Client: What surface of the target does this antibody Fv cover?

Consultant: It covers a patch of short helices, strands and loops on FlgA, the flagellar basal body P-ring formation protein from Rhodobacterales. All structures and binding outcomes here are computed predictions, with no measurements behind them.

Client: The target sequence is: MRRAALILALWPWPALAETVVAAQTVRPQTMIGPQHLSVVAADTPGTLSDPALAVGQEARVVLYAGRPIRPGDIGPPAIVDRNQIVQLAYSKGPLRIVAEGRALDRAGVGDAVRVMNLGSRSTVTGVVAEDGTIHVAGTLP

The starting design, numbered sequentially along each chain, is: VH: QVQLVQSGAEVKKPGASVKVSCKASGYTEIYYLDHWVRQAPGQGLEWMGYILSVINYPKYNEKFKGKATMTSDTSASTAYMELSSLRSDDTAVYYCARSYPSGRYYFHYWGQGTTVTVSS VL: DIVMTQSPSTLSASVGDRVTITCKASQSVDRRLAWYQQKPGKAPKLLISDAFILKSGVPSRFSGSGSGTEFTLTISSLQPDDFATYFCQQVYSSLFTFGQGTKLEIK

A model of the two together, with the target as the first chain:
Amino acid sequence: MRRAALILALWPWPALAETVVAAQTVRPQTMIGPQHLSVVAADTPGTLSDPALAVGQEARVVLYAGRPIRPGDIGPPAIVDRNQIVQLAYSKGPLRIVAEGRALDRAGVGDAVRVMNLGSRSTVTGVVAEDGTIHVAGTLP
Amino acid sequence: QVQLVQSGAEVKKPGASVKVSCKASGYTEIYYLDHWVRQAPGQGLEWMGYILSVINYPKYNEKFKGKATMTSDTSASTAYMELSSLRSDDTAVYYCARSYPSGRYYFHYWGQGTTVTVSS
Amino acid sequence: DIVMTQSPSTLSASVGDRVTITCKASQSVDRRLAWYQQKPGKAPKLLISDAFILKSGVPSRFSGSGSGTEFTLTISSLQPDDFATYFCQQVYSSLFTFGQGTKLEIK
């Protein structure tokens, strides 16, 4: 007597939705490693479904054990610290203007960050470039 | 600085397999994705999949599941992509590319490409 | 899957022209859009990340704009060295889909 009944029960199977959860509680500013993550078979709207997009990111808030991770809970490793003096770059047509500013938040490359222009004392929002320069959003292409 | 150097061109018969390597140098971050990208003659770029090298965690474009196998040997700083059951329409240039979290997963580094030719 | 559609497929222009290449996504990718340049026989080269951030060493005549589903790459004054094929790519999802490419031919 042989068990030969394992034939093709569930094909084609719909792709299972996956949700990335914290495997343990992770404190803010911690670099996320594989040990911090687990994947569960669940469809959780608004949360990460691929752990490879969380590994090497920085936790921006506490990631509580067992809870799904949202894209806004993590971000690029910071290269700009809160209160750091940074260069603001404005571009308008052929004109380039640079100024000093003080970053109001921690941010990594590609993040939008609020910066106080030290000359004008105005707060502007810009995007962090690879060299730490903040490019002001809304400058003309 | 950072370089990705791929193994040399390959000529294969239908039904054979090929394993392309991608050796990295000058890279210091722990977490990165090594992607494989296909470009058939005269065609555009087609993303095949990646491997999260530190734990050998692959993700495949559905089109290439069962065709491609992606692995990594982090001690040798080398990613591999193996194509099985080669057909003439697998003839292409195959690129490796590296993305990483602090670079927001854009493909900052590319290998020079490996030409795989499948002919009888 | 997120489909990236470029237009035009081929563009002919003269040195000094302002050229614009468009990329449309089948759904919003926020600003998670890259542009690559590929010259014949060479690997692609990253030009622009996050829709508008120039990679270090890329000439300032290149610029990008857009968010959501529509993006543009602009070369303000075309140079002979700009003859190449240009690709957009989304990195919003973990499928990293490329556009089909735009071949820029210099008259």
């Amino acid at each position: 007597m042989r068990r030969a009944a394992l034939i093709l029960a569930l094909w084609p199977w719909p792709a299972l939705a996956e949700t990335v959860v914290a495997a343990q509680t992770v404190r803010p500013q911690t670099m996320i490693g594989p040990q911090h993550l687990s994947v569960v078979a669940a469809d959780t709207p608004g949360t990460l479904s691929d752990p490879a997009l969380a590994v090497g990111q920085e936790a921006r808030v506490v990631l509580y054990a067992g809870r799904p991770i949202r894209p806004g809970d993590i971000g690029p490793p910071a290269i700009v610290d809160r209160n750091q003096i940074v260069q603001l770059a404005y571009s308008k047509g052929p004109l380039r203007i640079v100024a000093e500013g003080r970053a109001l938040d921690r941010a990594g490359v590609g993040d939008a960050v609020r910066v106080m222009n030290l000359g004008s004392r105005s707060t502007v929002t810009g995007v962090v470039a690879e060299d730490g320069t903040i490019h002001v959003a809304g400058t003309l292409p | 600085q950072v370089q990705l150097v791929q193994s040399g061109a390959e000529v294969k018969k239908p039904g054979a397999s090929v394993k392309v390597s991608c050796k990295a140098s000058g890279y210091t971050e722990i977490y990165y994705l090594d992607h494989w990208v296909r470009q058939a003659p005269g065609q555009g770029l087609e993303w095949m999949g990646y491997i999260l090298s530190v734990i050998n965690y692959p993700k495949y474009n559905e089109k290439f599941k069962g065709k491609a196998t992606m692995t990594s040997d982090t001690s040798a700083s080398t990613a591999y992509m193996e194509l099985s059951s080669l057909r003439s329409d697998d003839t292409a240039v195959y690129y490796c590319a590296r993305s990483y979290p602090s670079g927001r997963y854009y493909f900052h580094y590319w290998g020079q490409g490996t030409t795989v030719t499948v002919s009888s | 899957d997120i489909v990236m559609t470029q237009s035009p497929s081929t563009l002919s222009a003269s040195v000094g022209d302002r050229v614009t290449i468009t990329c449309k996504a089948s759904q919003s990718v926020d600003r998670r859009l890259a542009w690559y340049q590929q010259k014949p026989g060479k690997a692609p080269k990253l030009l622009i990340s996050d829709a508008f951030i120039l990679k270090s060493g890329v000439p300032s005549r290149f610029s990008g704009s857009g968010s959501g589903t529509e993006f543009t790459l602009t070369i303000s004054s075309l140079q002979p060295d700009d003859f190449a094929t240009y690709f957009c790519q989304q990195v919003y999802s973990s499928l990293f889909t490329f556009g089909q490419g735009t071949k820029l031919e210099i008259k």

Does heavy-chain Y105I leave affinity intact?

Consultant: Yes, predicted affinity is about the same. In CDR-H3, Tyr105 hydrogen-bonds to the target's Leu53 backbone and rests against Leu53 and Gln57. Isoleucine makes no lasting contact, but the pose shifts and heavy-chain Ser102 picks up both residues, which may compensate. The start remains the running best.

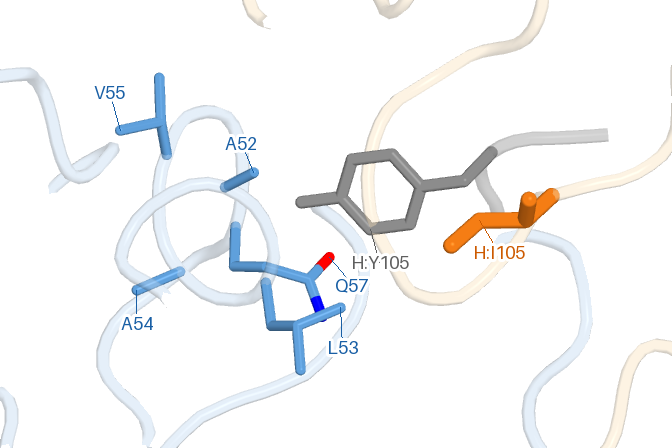
Heavy-chain Y105I near target Leu53 and Gln57, with the old side chain gray, the new one orange and target residues blue. These views use one predicted model apiece and draw its polar contacts as dashes; some don't hold up in repeat predictions, and the text doesn't count them.

Client: Will the target be bound less tightly after heavy-chain P101Y?

Consultant: Yes, far less tightly in the prediction. Pro101 in CDR-H3 sits against target Gly56. Tyrosine keeps that contact, adds target Ala52 and Val55, and hydrogen-bonds to the Ala52 backbone, while heavy-chain Ser102 loses target Pro77. The contacts, mostly gains, don't explain the drop; perhaps proline's rigidity holds the loop in shape.

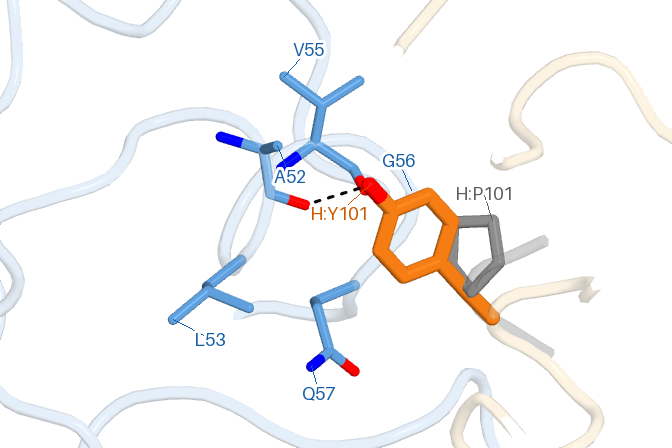
Heavy-chain P101Y beside target Ala52, Val55 and Gly56.

Client: Does heavy-chain Y31E reduce affinity?

Consultant: Yes, it sharply reduces predicted affinity. Tyr31 in CDR-H1 lies across target Met31, Gly33, Pro34, Val55 and Gly56, whereas glutamate reaches only Val55. The salt bridge from heavy-chain Lys59 to target Asp50 also goes. A broad ring probably suits this largely nonpolar patch much better than a charge.

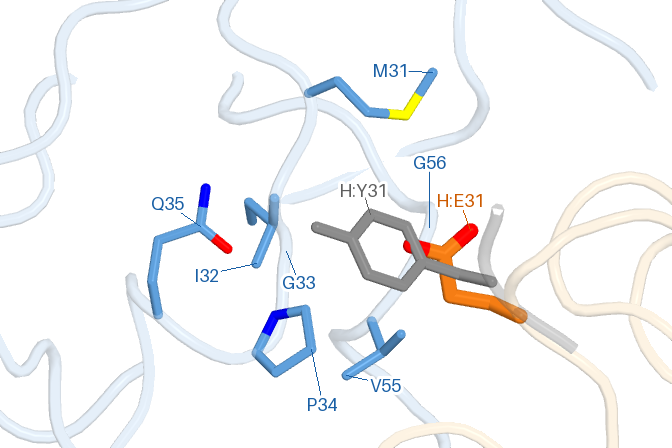
Heavy-chain Y31E with target Met31, Gly33, Pro34, Val55 and Gly56.

Client: Is light-chain I53V expected to increase affinity?

Consultant: No, little change is expected. This CDR-L2 residue trades target Ala129 for His135, and light-chain Phe52 gains target Ala137. Either branched hydrophobic side chain seems adequate against these strands, and the running best keeps isoleucine.

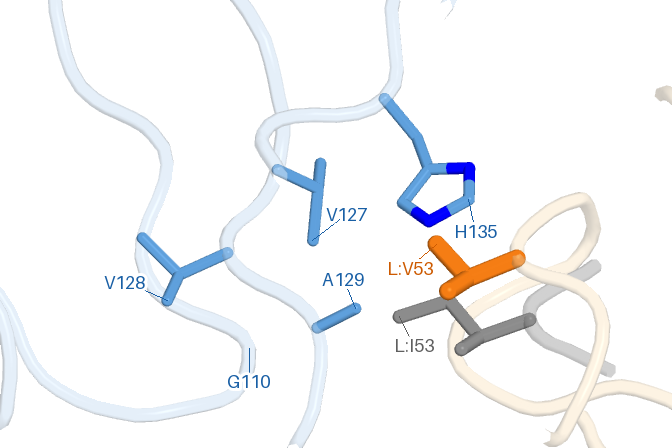
Light-chain I53V near target Ala129 and His135.

Client: Is binding impaired by heavy-chain L52Y?

Consultant: Yes, modelled binding is severely impaired. Leu52 in CDR-H2 nestles against target Ala52 and Val55. Tyrosine keeps both and hydrogen-bonds to the Val55 backbone, but the pose shifts and heavy-chain Tyr31 loses target Gly33 and Pro34. The ring may be too bulky to fit without disturbing its neighbours.

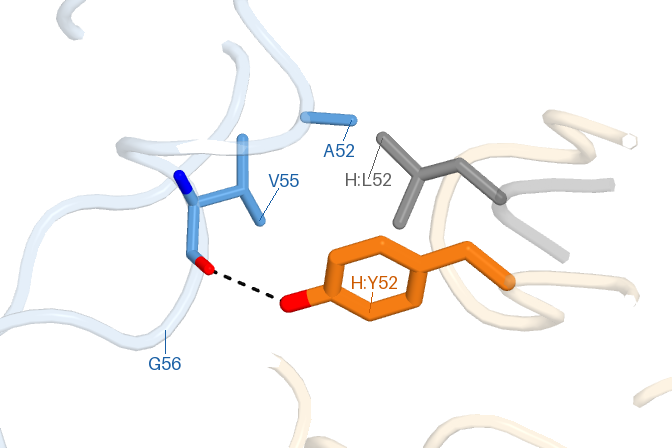
Heavy-chain L52Y beside target Ala52 and Val55.

Client: Would you expect heavy-chain Y105W to help engage the target?

Consultant: No, predicted engagement is essentially unaffected. Tryptophan gives up target Gln57 but preserves the packing and backbone hydrogen bond at Leu53, which suggests that another aromatic donor can do tyrosine's job. The candidate isn't carried forward.

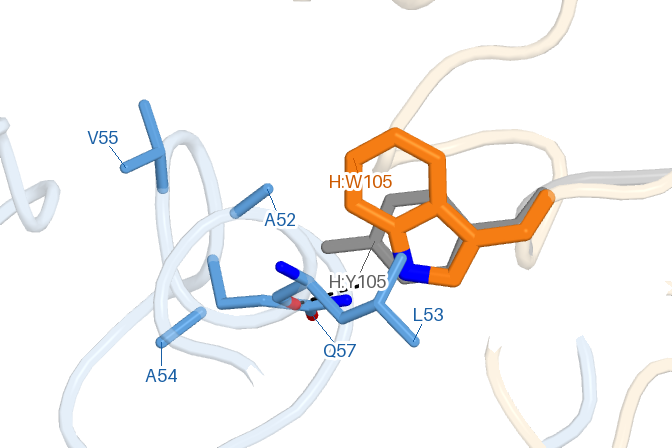
Heavy-chain Y105W with target Leu53 and Gln57.

Client: Does light-chain S56F leave affinity intact?

Consultant: Yes, computed affinity holds. Serine and phenylalanine both merely graze target Glu130, so this CDR-L2 position is probably too peripheral for a ring to add much. Serine stays.

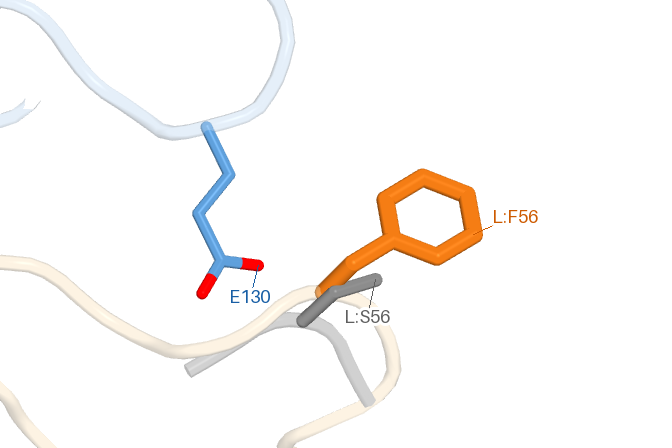
Light-chain S56F near target Glu130.

Client: Will the target be bound less tightly after light-chain D50K?

Consultant: No, about equally tightly, by prediction. The CDR-L2 aspartate only brushes target Gly110, while the longer lysine lies against it and hydrogen-bonds to its backbone. Further contacts appear on the heavy chain, yet the gains bring no clear benefit, and the running best is unchanged.

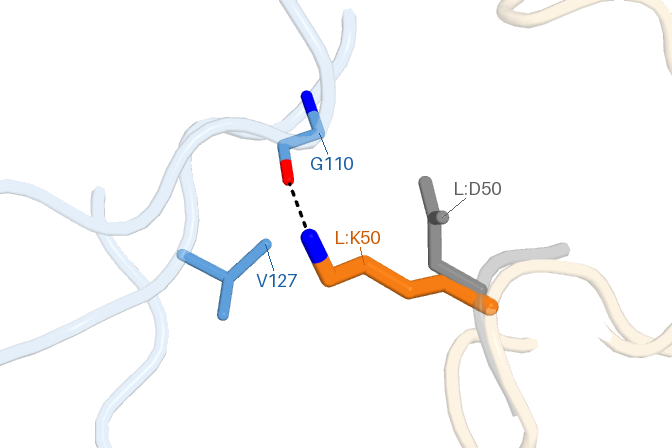
Light-chain D50K with target Gly110 and Val127.

Client: Does light-chain K55H reduce affinity?

Consultant: No, it raises predicted affinity, and this candidate becomes the running best. Lys55 in CDR-L2 forms a salt bridge with target Glu130. Histidine makes a hydrogen bond instead, and heavy-chain His108 also bonds to Glu130. The shorter side chain may let both chains reach that carboxylate.

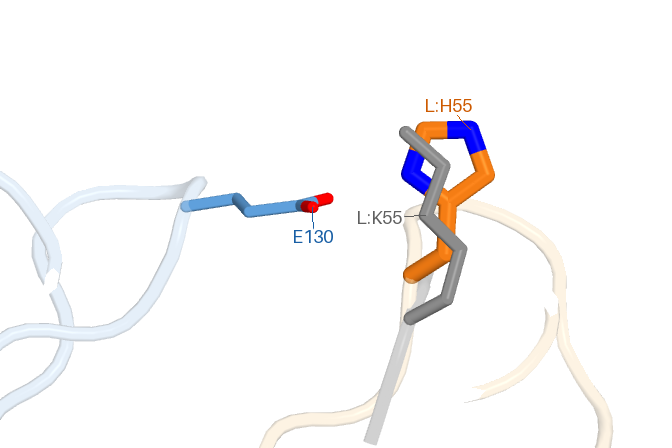
Light-chain K55H beside target Glu130.

Client: Is heavy-chain R104G expected to increase affinity?

Consultant: Yes, an increase is expected, and it joins light-chain K55H in the running best. Arg104 in CDR-H3 touches target Pro76, Val109 and Gly110, while glycine holds no steady contact. However, heavy-chain Tyr105 and the Pro101 backbone now hydrogen-bond to target Gln57. Glycine may let the loop settle more favorably, outweighing the lost arginine contacts and the loss of light-chain His55's bond to target Glu130.

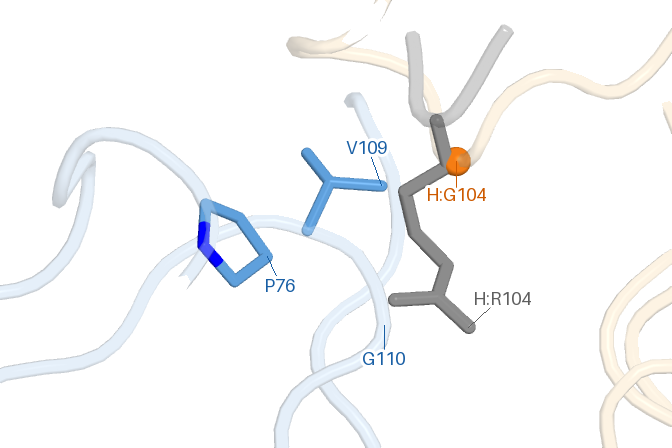
Heavy-chain R104G near target Pro76, Val109 and Gly110.

Client: Is binding impaired by heavy-chain Y105T?

Consultant: Yes, predicted binding is impaired, so tyrosine stays. Threonine loses the hydrogen bonds to target Gln57 and the Leu53 backbone, along with the Leu53 packing, and heavy-chain Pro101 and Ser102 shed contacts too. Isoleucine's neutral result may reflect compensation by Ser102 that is absent here, though the two candidates have different backgrounds.

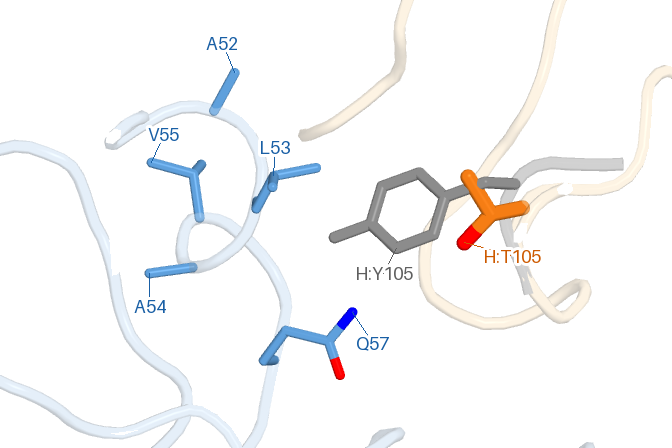
Heavy-chain Y105T with target Leu53 and Gln57.

Client: Would you expect heavy-chain I55L to help engage the target?

Consultant: No, engagement seems unaffected in the model. Both isomers lean on target Pro34 from CDR-H2, apparently offering equivalent nonpolar surface. The running best retains isoleucine.

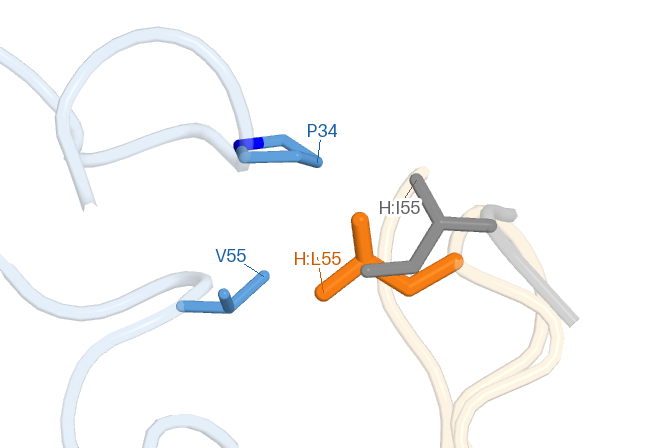
Heavy-chain I55L beside target Pro34 and Val55.

Client: Does heavy-chain G103E leave affinity intact?

Consultant: Yes, it is predicted to stay about level. Gly103 in CDR-H3 scarcely reaches target Val109 and Glu130. Glutamate puts a like charge near Glu130, which would ordinarily be unfavorable, so the contacts don't explain the tolerance. The mutation isn't kept.

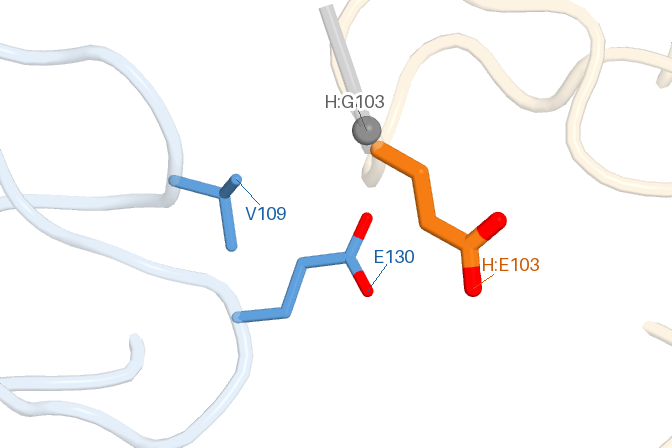
Heavy-chain G103E near target Val109 and Glu130.

Client: Will the target be bound less tightly after heavy-chain L52W?

Consultant: Yes, much weaker binding is predicted. Tryptophan keeps leucine's contacts with target Ala52 and Val55 and adds Pro51. But heavy-chain Tyr57 loses that same proline, and the heavy-chain Pro101 backbone loses its bond to target Gln57. As with tyrosine here, extra bulk seems to cost contacts elsewhere.

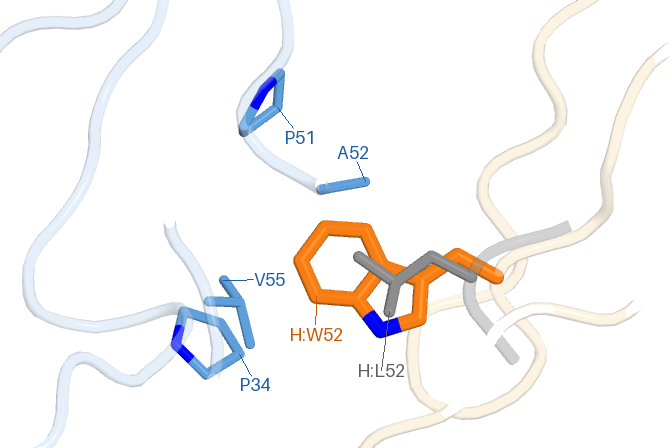
Heavy-chain L52W with target Pro51, Ala52 and Val55.

Client: Does light-chain S94R reduce affinity?

Consultant: No, it leaves computed affinity roughly as is. Ser94 in CDR-L3 hydrogen-bonds to target Asp50 and touches both Asp50 and Leu53. Arginine only skims Asp50, forming no salt bridge. Serine stays, although its contacts appear dispensable.

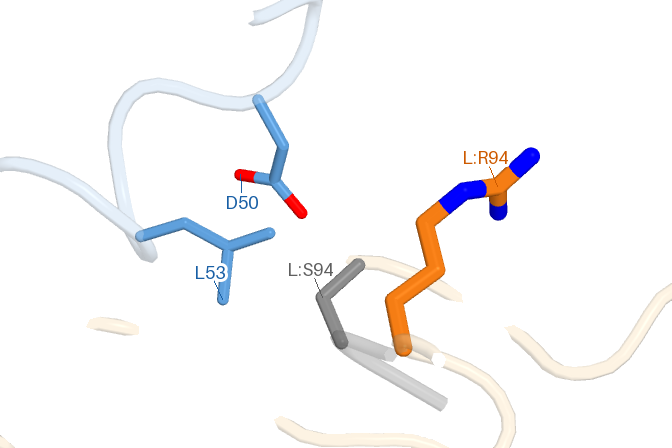
Light-chain S94R beside target Asp50 and Leu53.

Client: Is heavy-chain G103L expected to increase affinity?

Consultant: Yes, a gain is expected, making this candidate the running best. Where glycine hardly touches the target, leucine rests against Glu130, plausibly along its nonpolar stem. Heavy-chain Leu33 also gains target Ala52, while heavy-chain Tyr105 loses its bond to target Gln57. Since glutamate here brings no gain, nonpolar packing probably matters more than size alone.

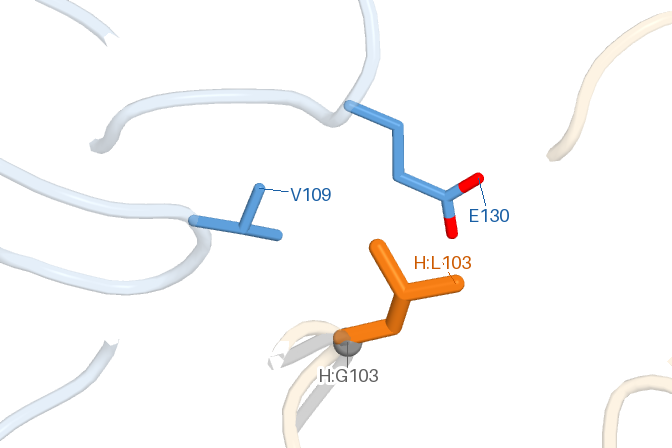
Heavy-chain G103L near target Val109 and Glu130.

Client: Which candidate ranks best overall?

Consultant: The one combining light-chain K55H with heavy-chain G103L/R104G. It is predicted to bind far better than the start, and its interface is modelled with confidence.

Its sequence is: VH: QVQLVQSGAEVKKPGASVKVSCKASGYTEIYYLDHWVRQAPGQGLEWMGYILSVINYPKYNEKFKGKATMTSDTSASTAYMELSSLRSDDTAVYYCARSYPSLGYYFHYWGQGTTVTVSS VL: DIVMTQSPSTLSASVGDRVTITCKASQSVDRRLAWYQQKPGKAPKLLISDAFILHSGVPSRFSGSGSGTEFTLTISSLQPDDFATYFCQQVYSSLFTFGQGTKLEIK

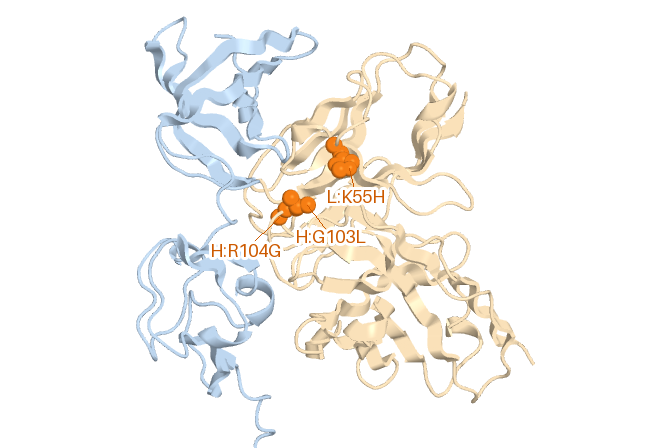
The whole final complex, with the target pale blue, the binder pale orange and side chains that differ from the start as orange spheres.

Client: What does this target want from a binder?

Consultant: The predictions favor a closely fitted nonpolar cover over target Pro34, Ala52, Val55 and Gly56. On the heavy chain, that means an aromatic ring at 31, leucine at 52, isoleucine or leucine at 55, and proline at 101. An aromatic hydrogen-bond donor at heavy-chain 105 suits target Leu53, though isoleucine is tolerated in the starting background.

Around target Glu130, they favor histidine at light-chain 55 and leucine at heavy-chain 103, followed by glycine at 104, with heavy-chain His108 supplying the hydrogen bond. In the final model, heavy-chain Tyr50 and Lys59 also pair with target Asp50, and light-chain Phe52 and Ile53 cover target Val127 and His135, but of these only Ile53 is varied.

The predictions argue against a negative charge at heavy-chain 31, large rings at 52, tyrosine in place of proline at 101, and threonine at 105. Extra contacts alone are a poor guide on this surface, where a bulkier side chain can touch more of the target while its neighbours lose their hold.